Engineer: The target is a DUF2188 domain-containing protein from Methylobacterium: MEASDLKDHPPFRVITFRDGQEVISEDVETEVAARTRFASAIDLCQSRDAAHSHRVELHSGGETIETWPQSGA

The starting design is an 82-residue minibinder: MLAREALRFVKSKRFKRIVRRMVRRQKRMRPGLKIDEDETVEIIVANVAGQIRRMPKAIYTENQLIDLAARALEVYVALESN

Predicted starting complex, target first:
């Protein structure tokens, strides 16, 4: 397996969707900053009680490594 | 400035005034945007404060904190408009 499959690595991106459509994305240089922006986007969605219509994804190396809301939790 | 000082700055009247100006600009540029100015300022300030708390070893300038607010507002506006 390549390292990209086993460990989070750049490029990082935080993507917010509304009703399945991408409405904004951010390219982020480091994992720490990316996870902070992921949490920030979630907080903004929650301030509008929008979890039913919005989804936030954290991408690492082009792969989704985390999603909010977490459907499998 | 360190995280403690940054938290104090983003809760200041000066920072809130800067954020309010950003919010007013967004509302003028987007006539369909239905956001409350006072509520939005408080949401953005709280969001930037939360970002600072998640990065406790970071060092900030005033411009970097203003940029965090601008980016948070950009996301927030995207959530509320098409």
């Amino acid at each position: 397996m390549e390292a990209s499959d086993l460990k989070d690595h750049p490029p990082f991106r935080v993507i917010t969707f509304r009703d399945g459509q991408e409405v904004i994305s951010e390219d982020v240089e480091t994992e720490v900053a990316a996870r902070t922006r992921f949490a920030s986007a979630i907080d903004l969605c929650q301030s509008r009680d929008a979890a039913h219509s919005h989804r936030v994804e954290l991408h690492s190396g082009g792969e989704t490594i985390e999603t909010w809301p977490q459907s499998g939790a | 400035m360190l995280a403690r000082e940054a938290l104090r700055f983003v809760k200041s009247k000066r920072f809130k005034r800067i954020v309010r100006r950003m919010v007013r600009r967004q509302k003028r540029m987007r006539p369909g945007l239905k956001i409350d100015e006072d509520e939005t300022v408080e949401i953005i300030v709280a969001n930037v404060a939360g970002q600072i708390r998640r990065m406790p070893k970071a060092i900030y300038t005033e411009n970097q904190l203003i940029d965090l607010a601008a980016r948070a507002l950009e996301v927030y506006v995207a959530l509320e408009s098409n």

Where do they meet?

Analyst: Binder helices 3 and 4 lie against a helical stretch of the target, from Val32 to Arg48, and the binder's C-terminal end reaches target strand residues Arg18 and Ile24. These structures and all changes in binding are predictions, not measurements.

Engineer: What does the first step, Met55Leu/Leu79Ile, do?

Analyst: It is expected to help, and becomes the working design. Loop residue 55 still rests on target Val32 and Thr36. On helix 4, Ile79 keeps leucine's contacts with target Arg18, Leu44, Cys45 and His54, and adds Arg48. Its branching may fit better, but neither swap is tested alone.

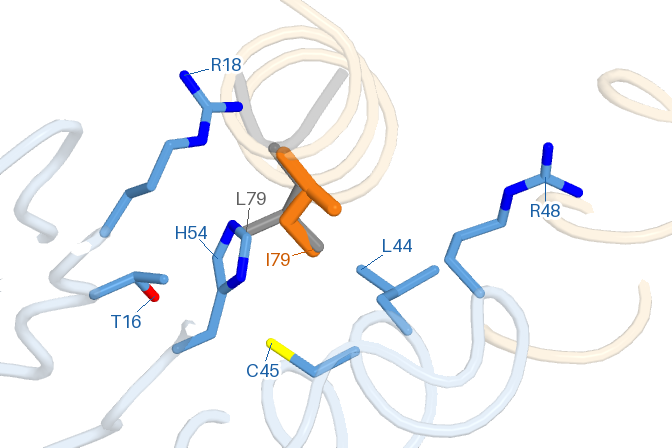
Leu79Ile, old side chain gray and new orange, with target residues including Leu44, Cys45, Arg48 and His54 in blue. In every panel, a dashed line is a polar contact in that particular model; a bond that most other predictions lack is treated as absent in the text.

Engineer: What about Ile43Gln/Glu80Tyr?

Analyst: That pair is predicted to bind worse and is dropped. Position 43, on helix 3, only grazes the target either way. Tyr80, on helix 4, still lies against target Arg48 but cannot keep glutamate's salt bridge, and binder Glu39 loses its bridge to that arginine too. Either swap could be responsible.

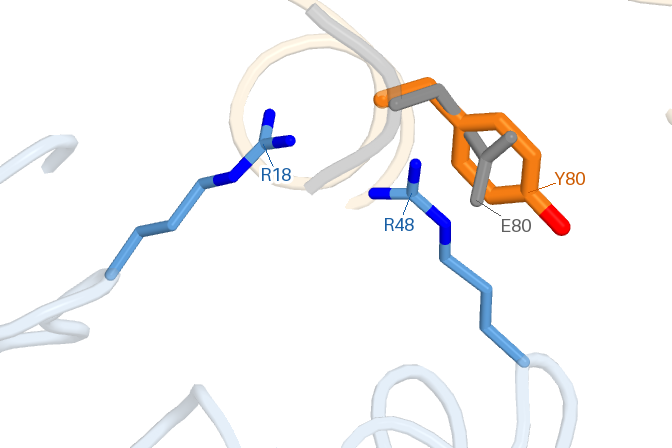
Glu80Tyr with target Arg18 and Arg48.

Engineer: And Arg54Gln/Leu55Asn?

Analyst: Predicted binding is about the same, so neither is kept. Gln54, on helix 3, gives up the salt bridge to target Asp43 and contact with Ala39. Asn55 trades nonpolar packing for a hydrogen bond to target Thr36, while binder Asn47 gains one to target Asp43. The gains may offset the losses.

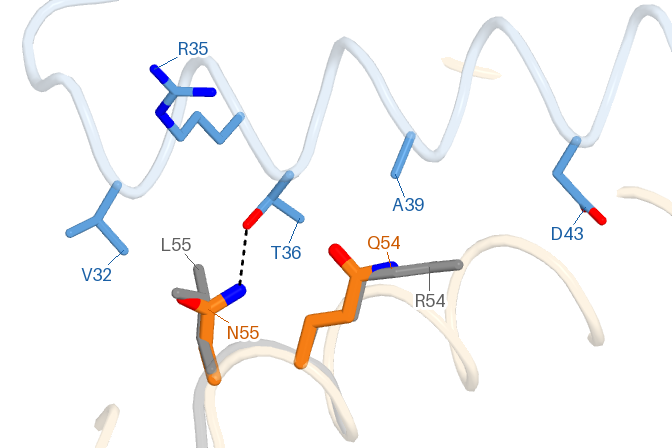
Arg54Gln/Leu55Asn with target Val32, Thr36, Ala39 and Asp43.

Engineer: How does Val75Ile fare?

Analyst: It is expected to hurt, so valine stays. Both side chains reach from helix 4 to target Ile24, Ala41 and Leu44. With isoleucine, however, binder Asn47 and Ala78 lose packing, and the Ile79 backbone loses its hydrogen bond to target Arg18. The extra carbon may nudge the binder out of place.

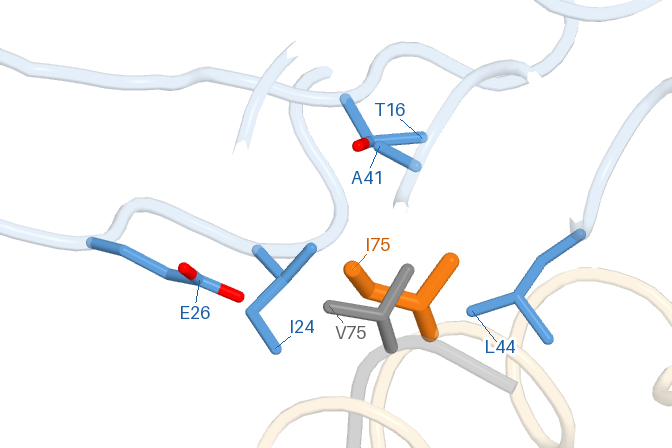
Val75Ile with target Ile24, Ala41 and Leu44.

Engineer: What happens with Glu80Val?

Analyst: The binder is predicted to bind more tightly, and the swap joins the working design. Valine still touches target Arg48, though the salt bridges from binder positions 39 and 80 disappear. Hydrogen bonds form from binder Tyr76 to that arginine, and from the backbones of Ile79 and Asn82 to target His54 and Arg18, respectively. Perhaps the smaller side chain lets this end settle better.

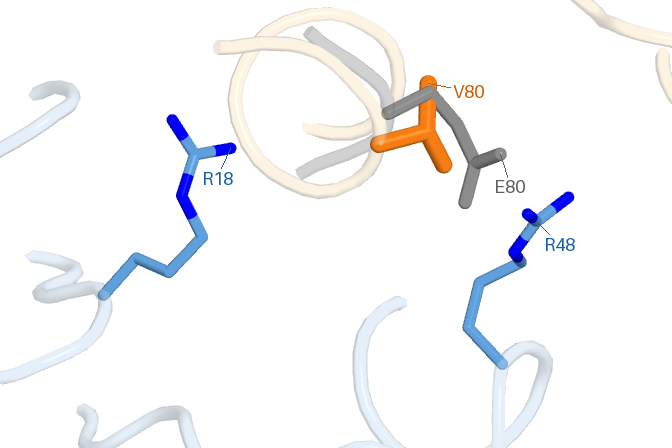
Glu80Val with target Arg18 and Arg48.

Engineer: And Lys57Gly?

Analyst: Little change is predicted, and lysine stays. Neither residue makes lasting contact with the target from this loop, which may be why losing the charge matters so little.

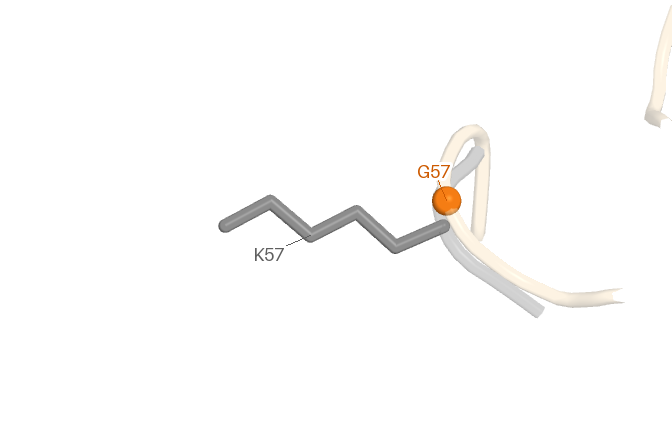
Lys57Gly, with no target residue near enough to draw.

Engineer: What about Ile59Arg/Asn63Ala?

Analyst: The pair is expected to be neutral and is left out. Position 59 in the loop and position 63 on helix 4 have no steady target partner before or after.

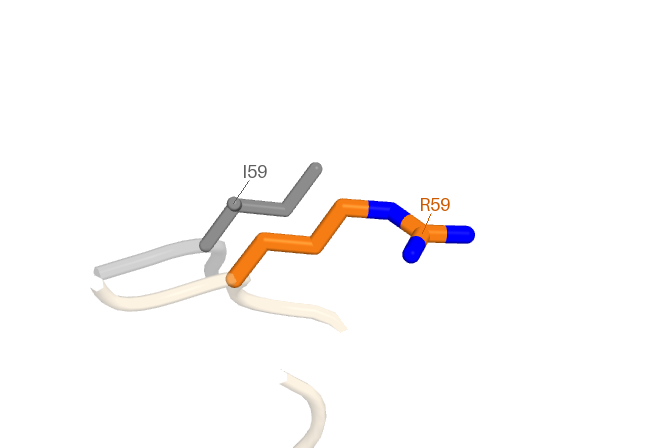
Ile59Arg, with no target residue close enough to show.

Engineer: What does Phe9Tyr do?

Analyst: Predicted binding holds level, so phenylalanine stays. Neither ring engages the target from helix 1. Binder Gln51 loses a hydrogen bond to target Arg37, apparently at little cost.

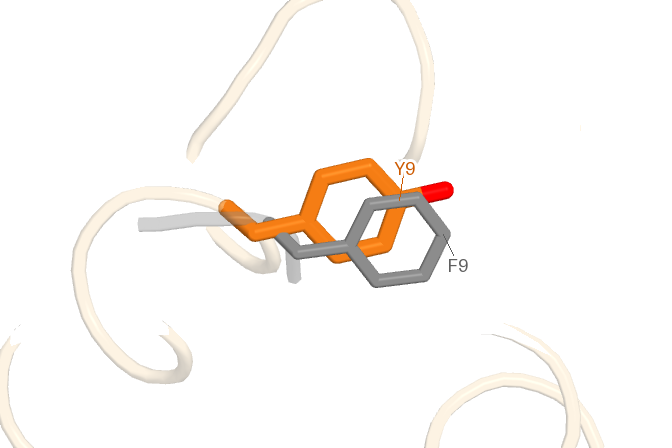
Phe9Tyr, with no target residue within drawing range.

Engineer: And the combination Phe9Tyr/Val23Ile?

Analyst: Again no real change is predicted, and neither swap is carried forward. Binder position 23, on helix 2, stays off the interface, as does position 9.

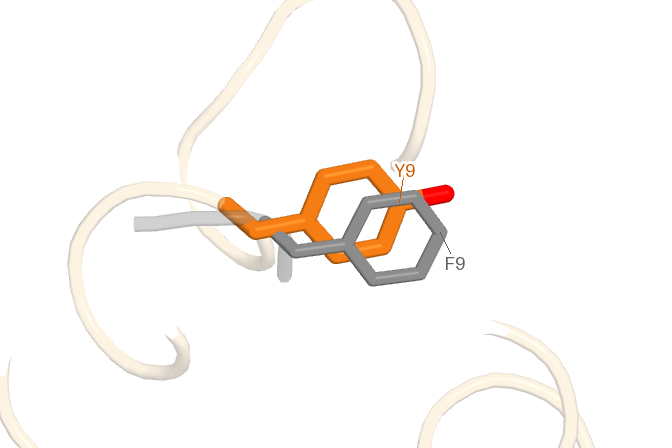
Phe9Tyr from the paired step, with no target residue near enough to draw.

Engineer: How does Ile79Leu/Asn82Gln fare?

Analyst: It is predicted to bind far more weakly and is discarded. Leu79 keeps target Leu44 and Cys45 but loses His54, and its backbone hydrogen bond moves from that histidine to target Arg18. At the binder's tip, Gln82 merely brushes that arginine, where asparagine packs and makes a backbone hydrogen bond. This step cannot separate the two effects.

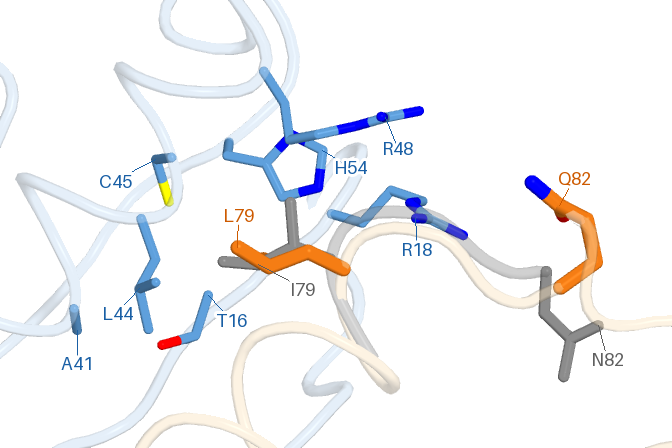
Ile79Leu/Asn82Gln with target Arg18, Leu44, Cys45 and His54.

Engineer: What about Arg54Glu?

Analyst: Weaker binding is predicted, so arginine stays. The salt bridge to target Asp43 goes, as does most packing against target Thr36 and Ala39. Neutral glutamine also loses the bridge yet is tolerated, albeit alongside another swap, so repulsion between glutamate and aspartate may be the larger problem.

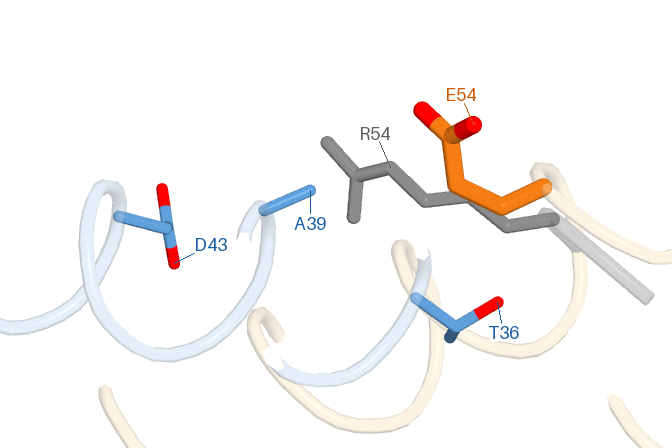
Arg54Glu with target Thr36, Ala39 and Asp43.

Engineer: And Arg71Tyr/Asn82Gln?

Analyst: This pair is predicted to bind better, and both swaps enter the working design. Arg71, on helix 4, forms a salt bridge with target Glu26 but sits near the target's positive Arg37. Tyrosine removes that repulsion, lies against target Glu26, Arg37 and Ala41, and hydrogen-bonds to the Arg37 backbone. Binder Gln51 shifts its hydrogen bonding from target Arg37 and Ser40 to Asp43. Gln82 again loosens the hold on target Arg18, so tyrosine is the likelier contributor, though it is not isolated.

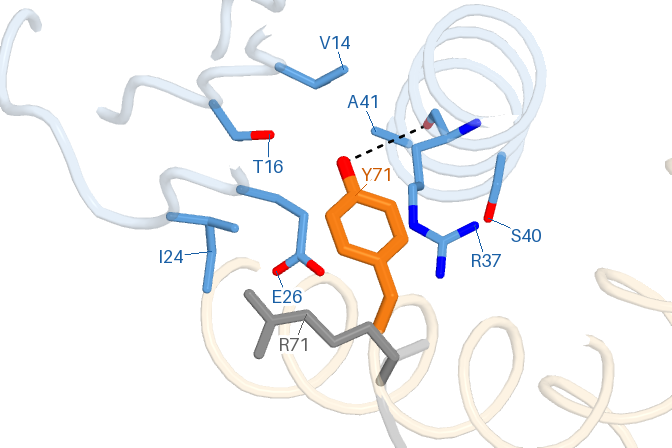
Arg71Tyr with target Glu26, Arg37 and Ala41.

Engineer: What comes of Leu68Phe/Glu74Leu?

Analyst: These helix 4 swaps are expected to hurt and are dropped. Phe68 extends beyond leucine's partner, target Thr36, to Arg37 and Ser40, but binder Tyr71 loses contact with target Ala41. Position 74 only skims target Ile24 either way.

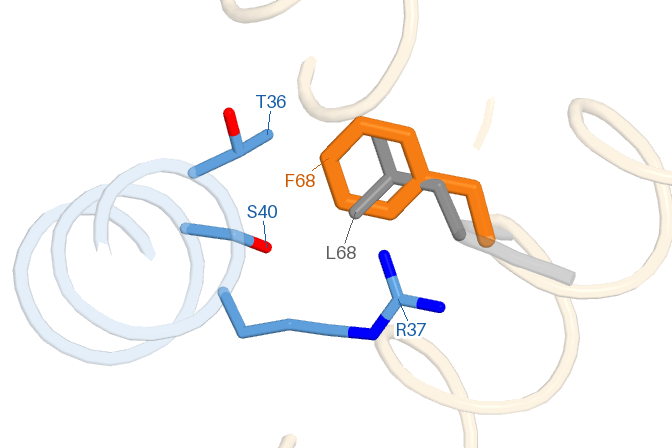
Leu68Phe with target Thr36, Arg37 and Ser40.

Engineer: And Ala72Lys/Tyr76Phe?

Analyst: Much worse binding is predicted, so neither is kept. On helix 4, lysine hydrogen-bonds to target Ser40, which alanine hardly reaches, while binder Asn47 loses its hydrogen bonds and packing there. Phe76 retains target Arg48 but loses Leu44. Lysine may displace Asn47, though either swap could contribute.

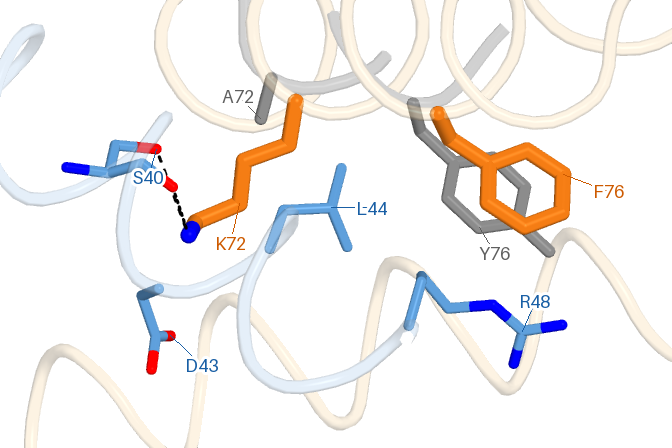
Ala72Lys/Tyr76Phe with target Ser40, Leu44 and Arg48.

Engineer: What does Leu68Phe do alone?

Analyst: It is predicted to bind more weakly, so leucine stays. The ring adds contact with target Ser40, and binder Tyr71 again comes away from target Ala41. This swap is costly even without Glu74Leu, perhaps because it crowds the tyrosine.

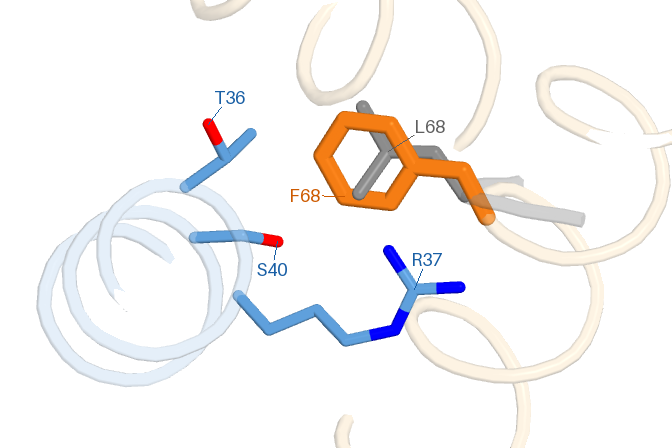
Leu68Phe alone, with target Thr36, Arg37 and Ser40.

Engineer: How about Asn47Phe/Glu74Gln?

Analyst: It is expected to hurt greatly and is discarded. Asn47, on helix 3, hydrogen-bonds to the side chain and backbone of target Ser40, which a phenyl ring cannot do, whereas binder Glu74 is peripheral. That points toward position 47, but the variant cannot be placed reliably on the target, so its contacts are unknown.

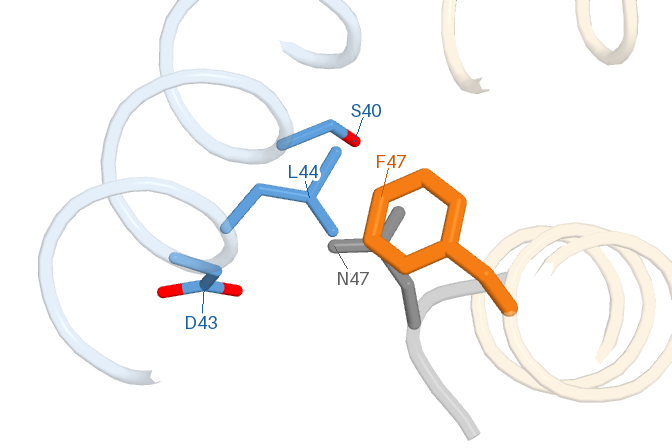
Asn47Phe with target Ser40, Asp43 and Leu44.

Engineer: And Val80Gln?

Analyst: Predicted binding is essentially unchanged, and valine stays. Glutamine hydrogen-bonds to target Arg48, which valine now only grazes. The bond may just repay the cost of shedding water and ordering a flexible side chain.

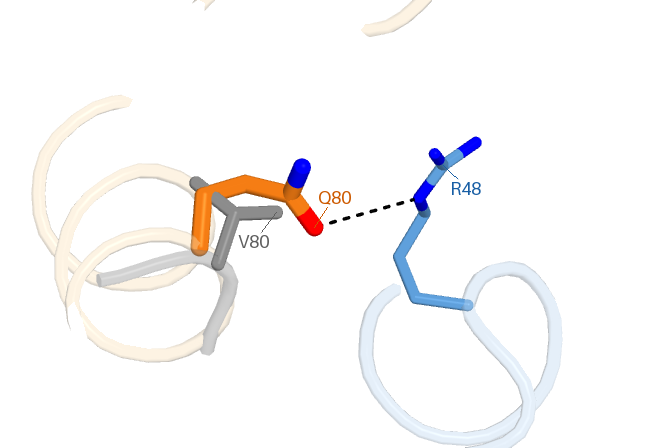
Val80Gln with target Arg48.

Engineer: What happens with Leu68Ile/Glu74His?

Analyst: The pair is predicted to bind far worse and is dropped. Ile68 loses target Thr36, while His74, like glutamate, scarcely meets target Ile24. Binder Tyr71 and Gln51 lose their hydrogen bonds to target Arg37 and Asp43, respectively, and new contacts from binder Gln51 and Leu55 apparently do not compensate. The altered branching at 68 may be responsible, but His74 cannot be excluded.

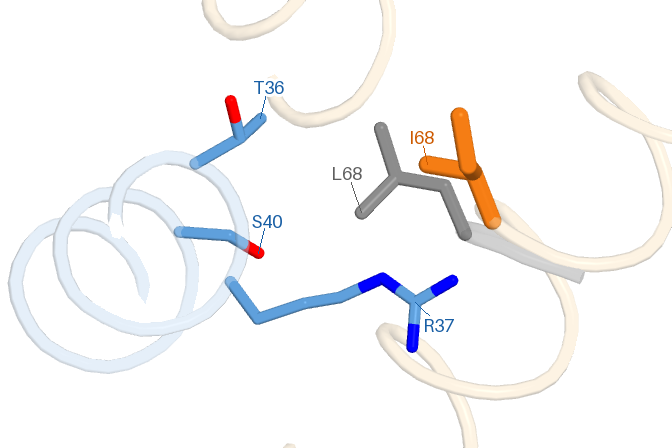
Leu68Ile with target Thr36, Arg37 and Ser40.

Engineer: What about Gln51His?

Analyst: Far weaker binding is predicted, so glutamine stays. From helix 3, histidine still covers target Thr36, Ala39 and Ser40, but hydrogen-bonds to the Ser40 backbone instead of Asp43. The rigid ring may lack glutamine's reach, though the contacts do not fully explain so large a loss.

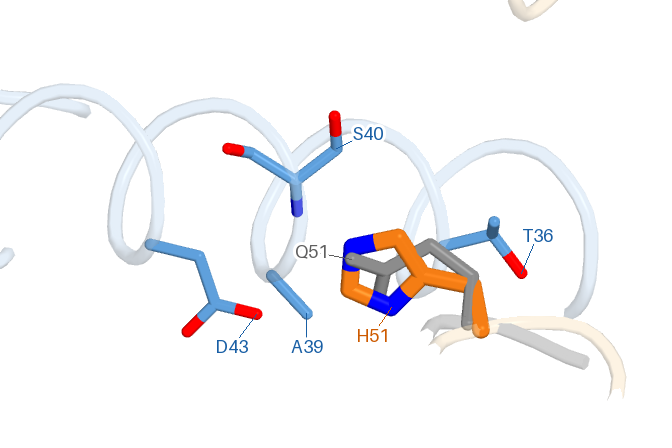
Gln51His with target Thr36, Ala39, Ser40 and Asp43.

Engineer: Which design comes out best?

Analyst: The one carrying Met55Leu/Arg71Tyr/Leu79Ile/Glu80Val/Asn82Gln, which has a confidently modelled interface and is predicted to bind far better than the start: MLAREALRFVKSKRFKRIVRRMVRRQKRMRPGLKIDEDETVEIIVANVAGQIRRLPKAIYTENQLIDLAAYALEVYVAIVSQ

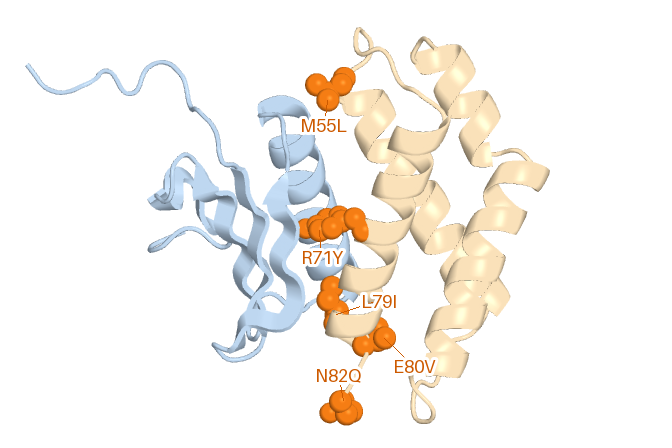
The final complex, target pale blue and binder pale orange, with side chains that differ from the start as orange spheres.

Engineer: What does this target want from a binder?

Analyst: On helix 3, the predictions favor polar partners: Asn47 for target Ser40, and Gln51 and Arg54 for target Asp43. On helix 4 they favor closely fitted packing: Leu68 on target Thr36, Tyr71 beside target Arg37, and Val75, Tyr76 and Ile79 around target Leu44. The binder backbone at 78 and 81 holds target Arg18, and uncharged valine or glutamine suits position 80.

They disfavor extra bulk at 68 or 75, negative charge at 54 and histidine at 51. Paired swaps also cast doubt on phenylalanine at 47, isoleucine at 68 and lysine at 72. The swaps away from the interface make little predicted difference.